Client: The target is the molecular chaperone Tir from Spirochaetota: MNVERIERYLLALAVTYEKVSEDVWIINDPDKGLNQIVLFVDESLLTVRTKVMNYPVTDDKKSLRLFRELLQLNRDLVHGAYAIEDDYIILMDTLELETMDREELQASLDAIGLGLAEHYDRLKQFLPGHEQEA

The starting minibinder is: MSEEVKRKLARMLGVSENELLARIVRAVADGSLEEFERFVRAKARAKGVSEEEIDEFIEVIREIAREIRR

The predicted pose of the binder on its target:
């Protein structure tokens, strides 16, 4: 039902994806700027999600600057939001399955892909490996 | 059995089973499965989970990862 509809939309959008389970997919479509975006069904919602970076909190001042930056960048996003998931910063969106159409899914994927591309230079300075190299 | 351990793991992490799978899929895709396993061990220990149950959690993660890699 909803699973079949989600797959119809992914096919109609010509997005390269792999189905991992009945309710979970991963998108890898570098030509469209969609890298390792995971989609999964959770009750009435489709969650669209990608990892931005590994960020275990070890420095309160640096973390405060990062979290402020993420909140400010959230205002720039047309769809979705940056969020904390354990030791990761992620970019995610949620879509209501009952009302979602193909254009809404496209807009969500586009916003996530564009957000990562446009925001990367602002966020890369917070990557754990970059700190240690500097 | 495996399904029960998977449900317990998801509950311990505070996520649905589909979200647990999504996190494992991402960890497999970006080569960070060992990092995820270390995170799970640390979180479980902080919650007082026995080492035996922690080992079961890790084995379920590895089982799922093998299924993803086919």
């Amino acid at each position: 039902m909803n699973v079949e509809r989600i797959e119809r939309y992914l096919l109609a959008l010509a997005v390269t994806y792999e189905k991992v389970s009945e309710d979970v997919w991963i998108i890898n479509d570098p030509d469209k700027g969609l890298n390792q975006i995971v989609l999964f069904v959770d009750e009435s919602l489709l969650t669209v999600r990608t990892k931005v970076m590994n960020y275990p909190v070890t420095d309160d001042k640096k973390s405060l600057r990062l979290f402020r930056e993420l909140l400010q960048l959230n205002r720039d996003l047309v769809h979705g939001a940056y969020a904390i998931e354990d030791d990761y910063i992620i970019l995610m969106d949620t879509l209501e399955l009952e009302t979602m159409d193909r254009e809404e899914l496209q807009a969500s994927l586009d916003a996530i892909g564009l957000g990562l591309a446009e925001h990367y230079d602002r966020l890369k300075q917070f990557l754990p490996g970059h700190e240690q190299e500097a | 059995m495996s399904e029960e351990v998977k449900r317990k793991l998801a509950r311990m992490l505070g996520v649905s089973e589909n979200e647990l799978l999504a996190r494992i899929v991402r960890a497999v895709a970006d080569g960070s499965l060992e990092e995820f396993e270390r995170f799970v061990r640390a979180k479980a220990r902080a919650k007082g989970v026995s080492e035996e149950e922690i080992d079961e959690f890790i084995e379920v993660i590895r089982e799922i990862a093998r299924e993803i890699r086919r």

Consultant: Every structure and every change in binding discussed here is a computed prediction, not a measurement.

Client: Give me a verdict on Glu19Lys+Arg26Leu: tighter, looser, or the same binding?

Consultant: About the same, by prediction. Binder Glu19 forms a salt bridge with target Arg49 but sits near the target's acidic Asp42 and Glu85. Lysine reverses that, pairing with Glu85 while facing Arg49's positive charge. At binder position 26, leucine gives up arginine's bridge to Glu85, sheds its repulsion with Arg49 and rests against target Gln36 and Val38. Gains and losses may cancel, and the starting sequence remains the working design.

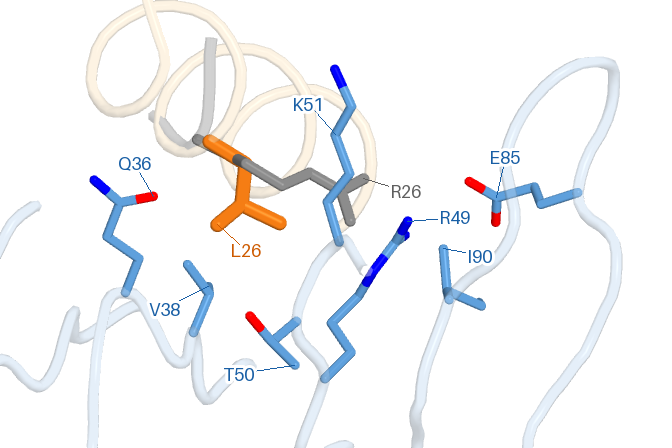
Arg26Leu, with the old side chain gray, the new one orange, and target residues including Gln36, Val38, Arg49 and Glu85 blue. Throughout, dashed lines are the polar contacts of just the one model drawn; the text follows the consensus of the predictions, so the two can differ.

Client: I only have budget for mutants that improve binding. Does Arg26Lys+Ala29Tyr qualify?

Consultant: It doesn't; predicted binding goes down. Binder Lys26 hydrogen-bonds to target Gln36 but lacks the bridge to Glu85. Binder Tyr29 keeps alanine's backbone hydrogen bond to Gln36 and reaches target Glu18 and Ile26, while binder Glu19 stops packing against target Arg49. The new contacts apparently don't repay the losses, though neither swap can be blamed alone.

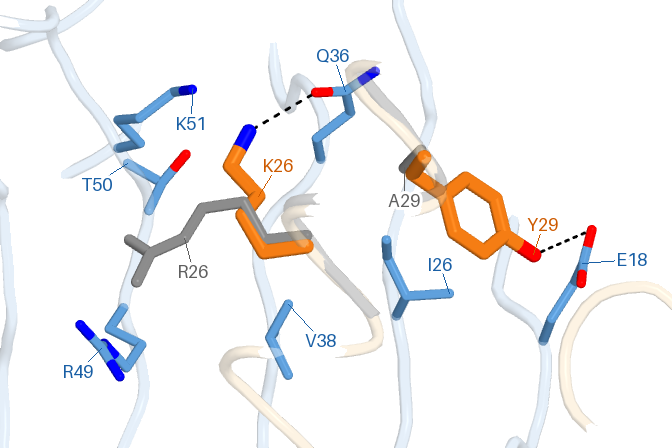
Arg26Lys+Ala29Tyr with target Glu18, Ile26, Gln36 and Lys51.

Client: Would Glu19Gln+Leu21Met be a gain or a loss for binding?

Consultant: A predicted loss. Binder Gln19 still lies against target Phe40, but a neutral amide cannot keep the salt bridge to Arg49. Binder Leu21 sits against target Val20 and Val24, which the more flexible methionine only grazes. Either change could be responsible.

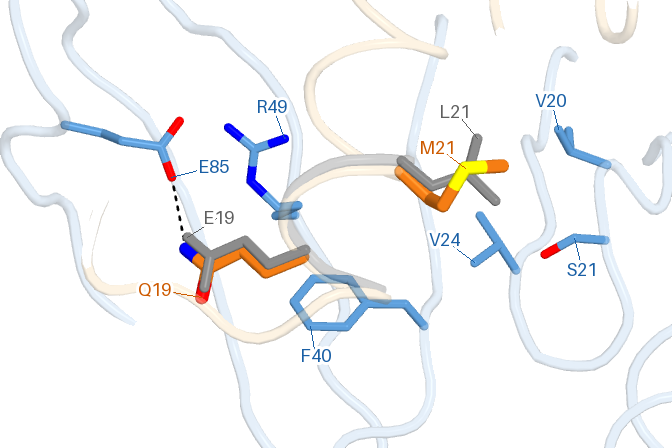
Glu19Gln+Leu21Met with target Val20, Val24, Phe40 and Arg49.

Client: What should Arg26Gln do to complex formation?

Consultant: Complex formation is predicted to be strongly favored, and this becomes the working design. Binder Arg26 bridges to target Glu85, but it also brings a positive charge up against target Arg49 and Lys51. Glutamine is neutral and can both donate and accept hydrogen bonds. On the target, it bonds to Arg49 and the backbone of Gln36 and Lys51, and nestles against Val38, Thr50 and Lys51.

Binder Ser32 also gains a hydrogen bond to Lys51, although binder Glu19 loses its bridge to Arg49. Replacing repulsion with well-placed hydrogen bonds probably outweighs the lost salt bridges.

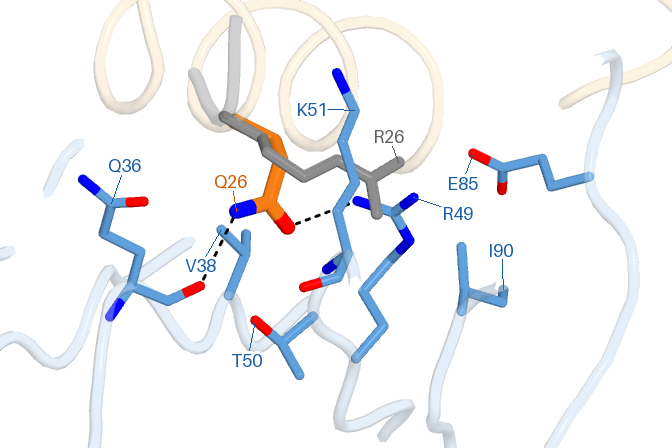
Arg26Gln with target Gln36, Val38, Arg49, Thr50 and Lys51.

Client: Relative to the working design, is Asn18Gln a tighter or a looser binder?

Consultant: Looser, in the model. Binder Asn18 hydrogen-bonds to target Asp23 and the backbone of Val41, and touches Val24 and Phe40. Glutamine retains only Asp23 as a partner. It offers the same amide one carbon farther out, so the problem is probably length: a backbone partner has little freedom to adjust.

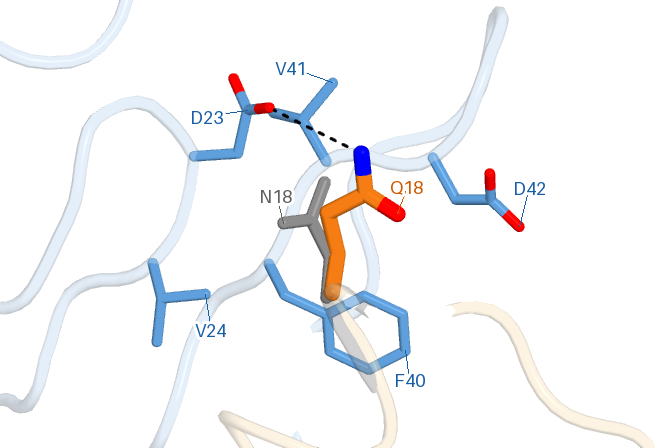
Asn18Gln with target Asp23, Val24, Phe40 and Val41.

Client: What's the verdict on Met1Ser+Leu13Arg: tighter, looser, or the same?

Consultant: Predicted tighter, so both swaps join Gln26 in the working design. Binder Leu13, in the first helix, has no lasting target contact, whereas the long, positive arginine reaches Asp86 on a target loop. Binder Arg23 gives up its own bridge to that aspartate. Packing spreads too, with binder Val25 meeting target Val38, and binder Phe39 meeting target Asp87 and Tyr88. Position 1 stays out of the interface, making Arg13 the likelier cause, but no mutant separates the two.

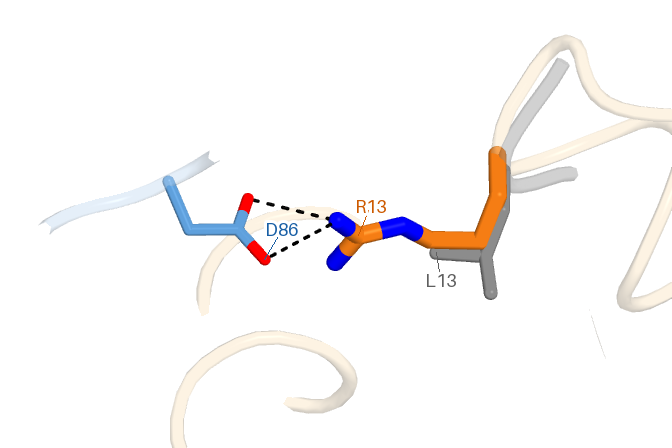
Leu13Arg with target Asp86.

Client: Does Glu35Gln earn a place in a budget reserved for better binders?

Consultant: It doesn't; computed binding is flat. Either side chain, on the binder's third helix, hydrogen-bonds to target Asn54 and Tyr88 and leans on that tyrosine. This suggests the contact has no need for a negative charge. Glu35 stays.

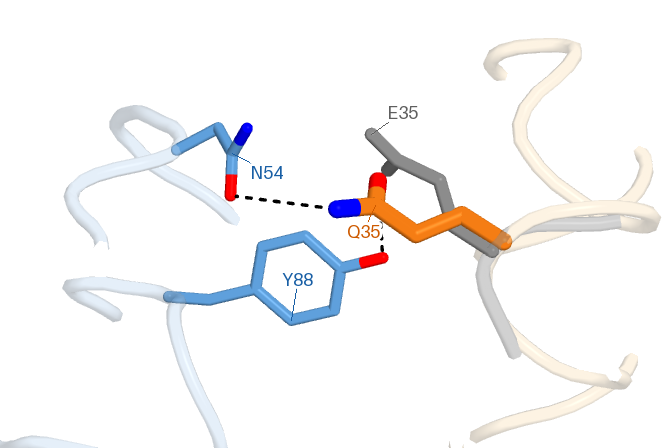
Glu35Gln with target Asn54 and Tyr88.

Client: Is Asn18Phe a gain or a loss?

Consultant: A large predicted loss. The phenyl ring cannot replace binder Asn18's hydrogen bonds to target Asp23 and the Val41 backbone, and merely rests against Asp23. A bulky nonpolar group probably suits that charged neighbor poorly. Together with the glutamine result, this points to a site for a short, polar side chain.

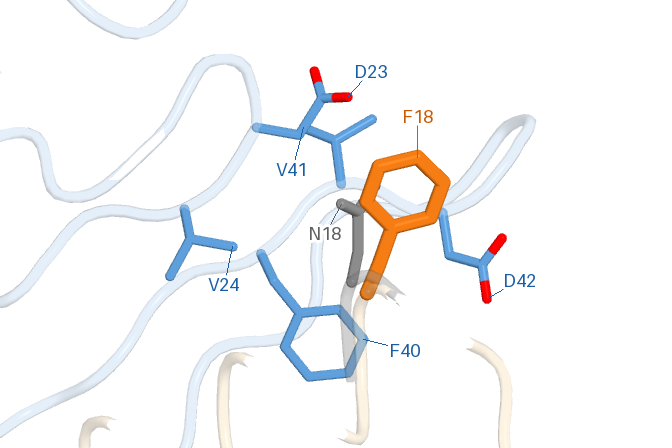
Asn18Phe with target Asp23, Phe40 and Val41.

Client: Predict the effect of Val15Ile on complex formation.

Consultant: It is predicted to leave complex formation essentially unaffected. The swap adds a carbon in a binder loop where neither residue steadily touches the target, and it isn't kept.

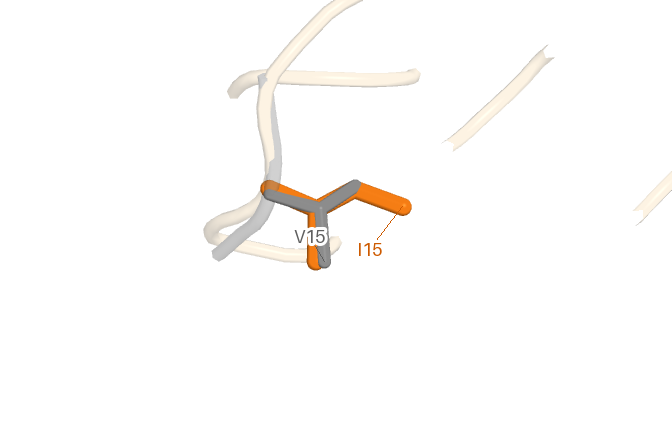
Val15Ile, with no target residue near enough to draw.

Client: Against the working design, is Glu67Arg tighter or looser?

Consultant: Neither; expected affinity is about level. This reverses a charge on the binder's fourth helix, but neither side chain has a regular partner on the target.

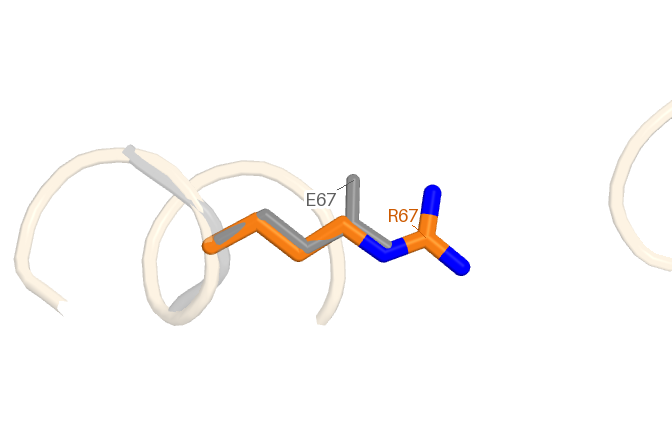
Glu67Arg, with no target residue in range.

Client: And your verdict on Arg11Glu?

Consultant: The same predicted binding. Binder position 11 shares a helix with Arg13 but doesn't engage the target with either charge. Placement seems to matter more here than the helix's overall charge.

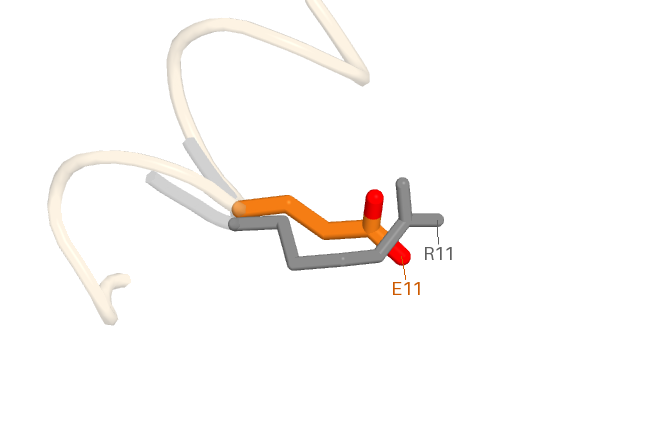
Arg11Glu, with no target residue close by.

Client: Would Lys8Arg qualify for my budget?

Consultant: No; modelled binding holds level. One positive side chain replaces another on the binder's first helix, and neither settles against the target.

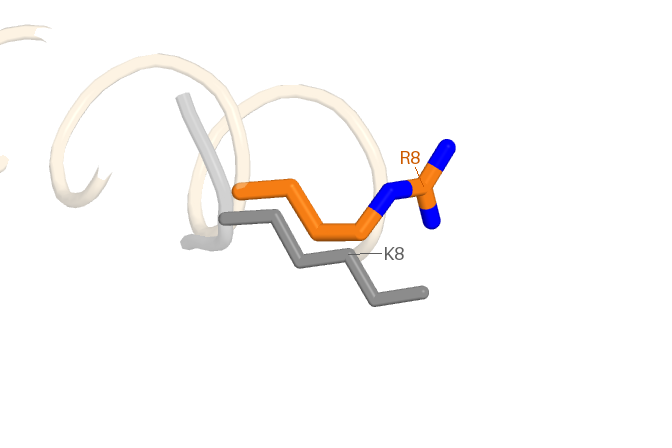
Lys8Arg, with the target too distant to draw.

Client: Would Lys6Ala+Glu35Gln bring a gain or a loss?

Consultant: Neither one, by prediction. Binder position 6 is off the interface, and Gln35 keeps its hydrogen bond to target Asn54 and its packing with Tyr88, but not the bond to Tyr88. Binder Asp30 stops packing against target Lys51, binder Ser32 loses its bond to that lysine, and binder Arg23 comes near the like-charged target Arg49. The contacts don't explain why this carries no clear cost.

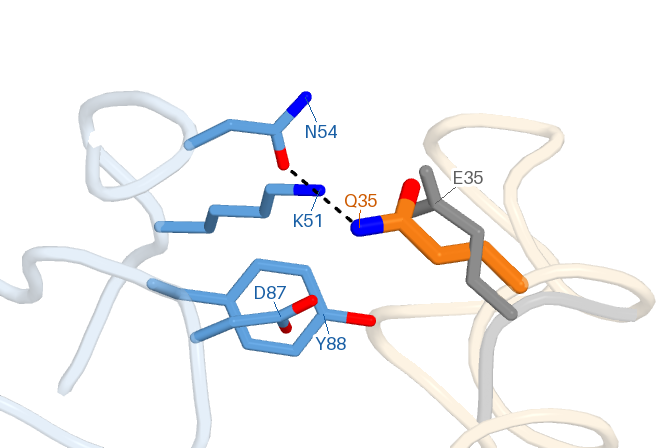
Glu35Gln with target Lys51, Asn54, Asp87 and Tyr88.

Client: How would Arg13His+Ala22Leu affect complex formation?

Consultant: It is predicted to be strongly disfavored. Binder His13, shorter and mostly neutral, makes a hydrogen bond to target Asp86 in place of a salt bridge, and binder Arg23 resumes bridging there. Binder Ala22 sits against target Phe40; leucine also reaches target Val38 and Arg49.

Yet its neighbors lose contacts: binder Asn18 with target Asp23, binder Leu21 with target Val20, and binder Val25 with target Val38. The larger residue may wedge the helix away from the target's strands, though its effect can't be separated from histidine's.

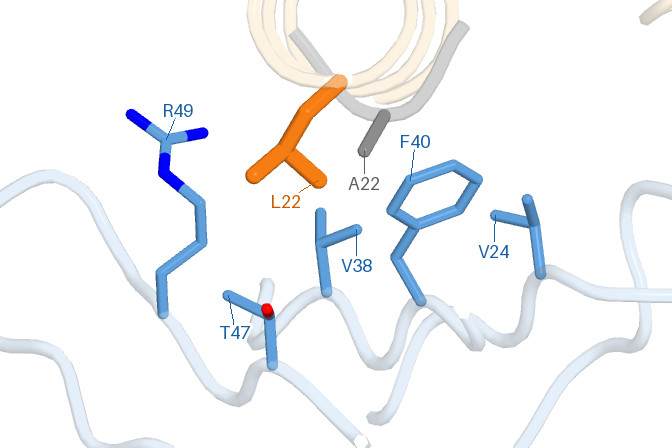
Ala22Leu with target Val24, Val38, Phe40 and Arg49.

Client: Is Val15Ile+Glu35Gln tighter or looser than the working design?

Consultant: Neither; computed affinity roughly matches, as it does for each swap alone. Binder Ile15 finds no steady partner, and Gln35 preserves glutamate's hydrogen bonds to target Asn54 and Tyr88.

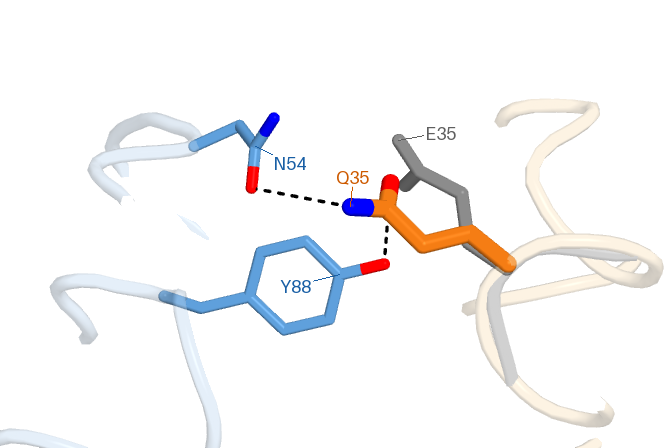
Glu35Gln beside target Asn54 and Tyr88.

Client: Give me a verdict on Gln26Phe: tighter, looser, or the same?

Consultant: Looser, the prediction says. The ring lies against target Gln36, Val38 and Lys51 but forfeits glutamine's hydrogen bonds to the target backbone and Arg49. Binder Leu21, Val25 and Asp30 each lose some packing, although binder Arg23 regains its bridge to target Asp86. Phenylalanine is uncharged too, so glutamine's advantage probably involves its hydrogen bonds and fit as well as its neutrality.

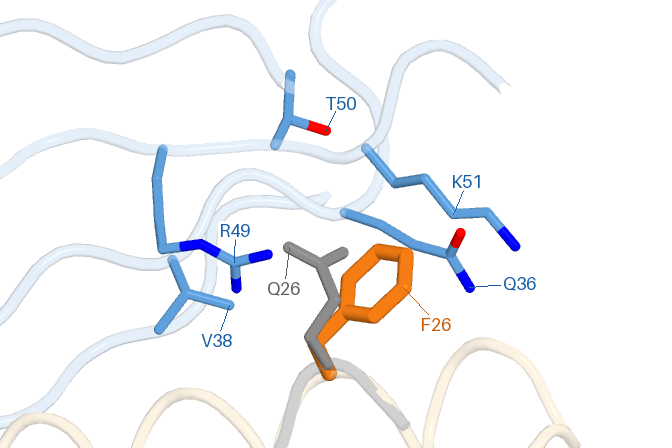
Gln26Phe with target Gln36, Val38, Arg49 and Lys51.

Client: If I pay only for improved binding, does Val15Ile+Ile58Val qualify?

Consultant: It doesn't; predicted binding is flat. These small hydrophobic exchanges fall in a binder loop and the fourth helix, with no persistent target contact before or after.

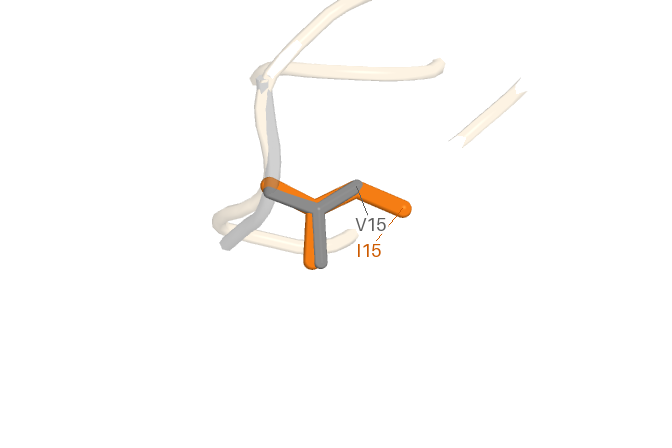
Val15Ile, with no target residue close enough to show.

Client: Gain or loss for Glu35Gln+Arg62Glu?

Consultant: Neither is expected. Binder Gln35 again does glutamate's job at target Asn54 and Tyr88, and the charge reversal at binder position 62 lies outside the interface. The working design is unchanged.

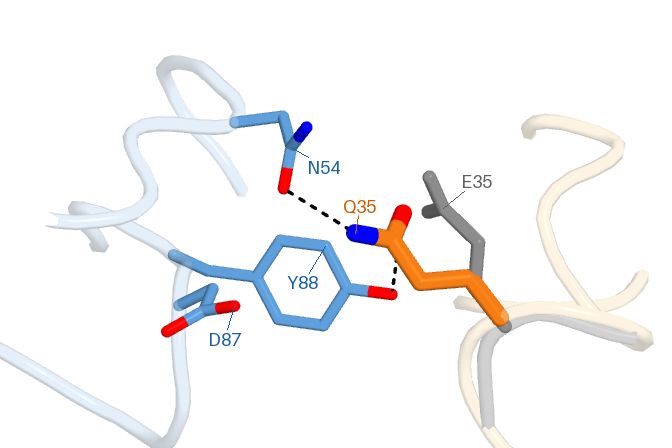
Glu35Gln with target Asn54, Asp87 and Tyr88.

Client: Which design comes out best overall?

Consultant: The one carrying Met1Ser+Leu13Arg+Arg26Gln, predicted to bind far better than the start, with a confidently modelled interface: SSEEVKRKLARMRGVSENELLARIVQAVADGSLEEFERFVRAKARAKGVSEEEIDEFIEVIREIAREIRR

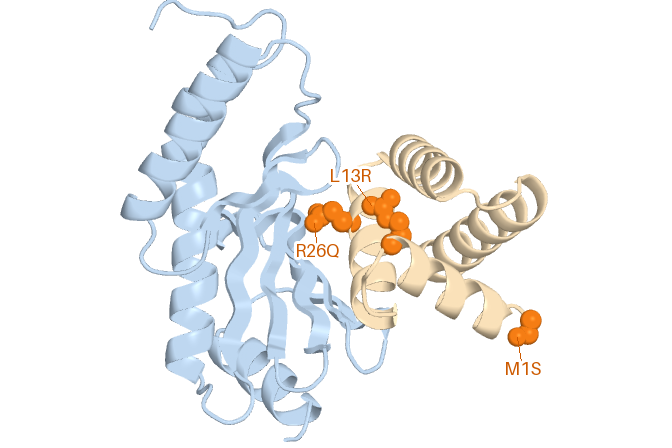
The whole final complex, with the target pale blue, the binder pale orange, and side chains that differ from the start as orange spheres.

Client: So what does this target want from a binder?

Consultant: The predictions favor a binder whose second helix lies closely along the target's strands, anchored by two amides. Binder Gln26 bonds to the target backbone at Gln36 and Lys51 and to Arg49, while the shorter binder Asn18 bonds to target Asp23 and the Val41 backbone. Between them, binder Leu21, a small Ala22 and Val25 cover the target's hydrophobic Val20, Val24, Ile26, Val38 and Phe40.

Around that center, they favor complementary charges: binder Arg13 and Arg23 facing target Asp86 and Glu85, and binder Asp30 facing target Lys51. Binder Phe39 covers target Asp86 through Tyr88, and binder position 35 accepts either glutamate or glutamine.

They argue against longer or aromatic residues at binder position 18, and against arginine or phenylalanine at 26. On the weaker evidence of paired swaps, be wary of lysine at 26 with tyrosine at 29, glutamine at 19 with methionine at 21, and especially histidine at 13 with extra bulk at 22. Swaps that stay out of the target's reach bring no predicted benefit on their own.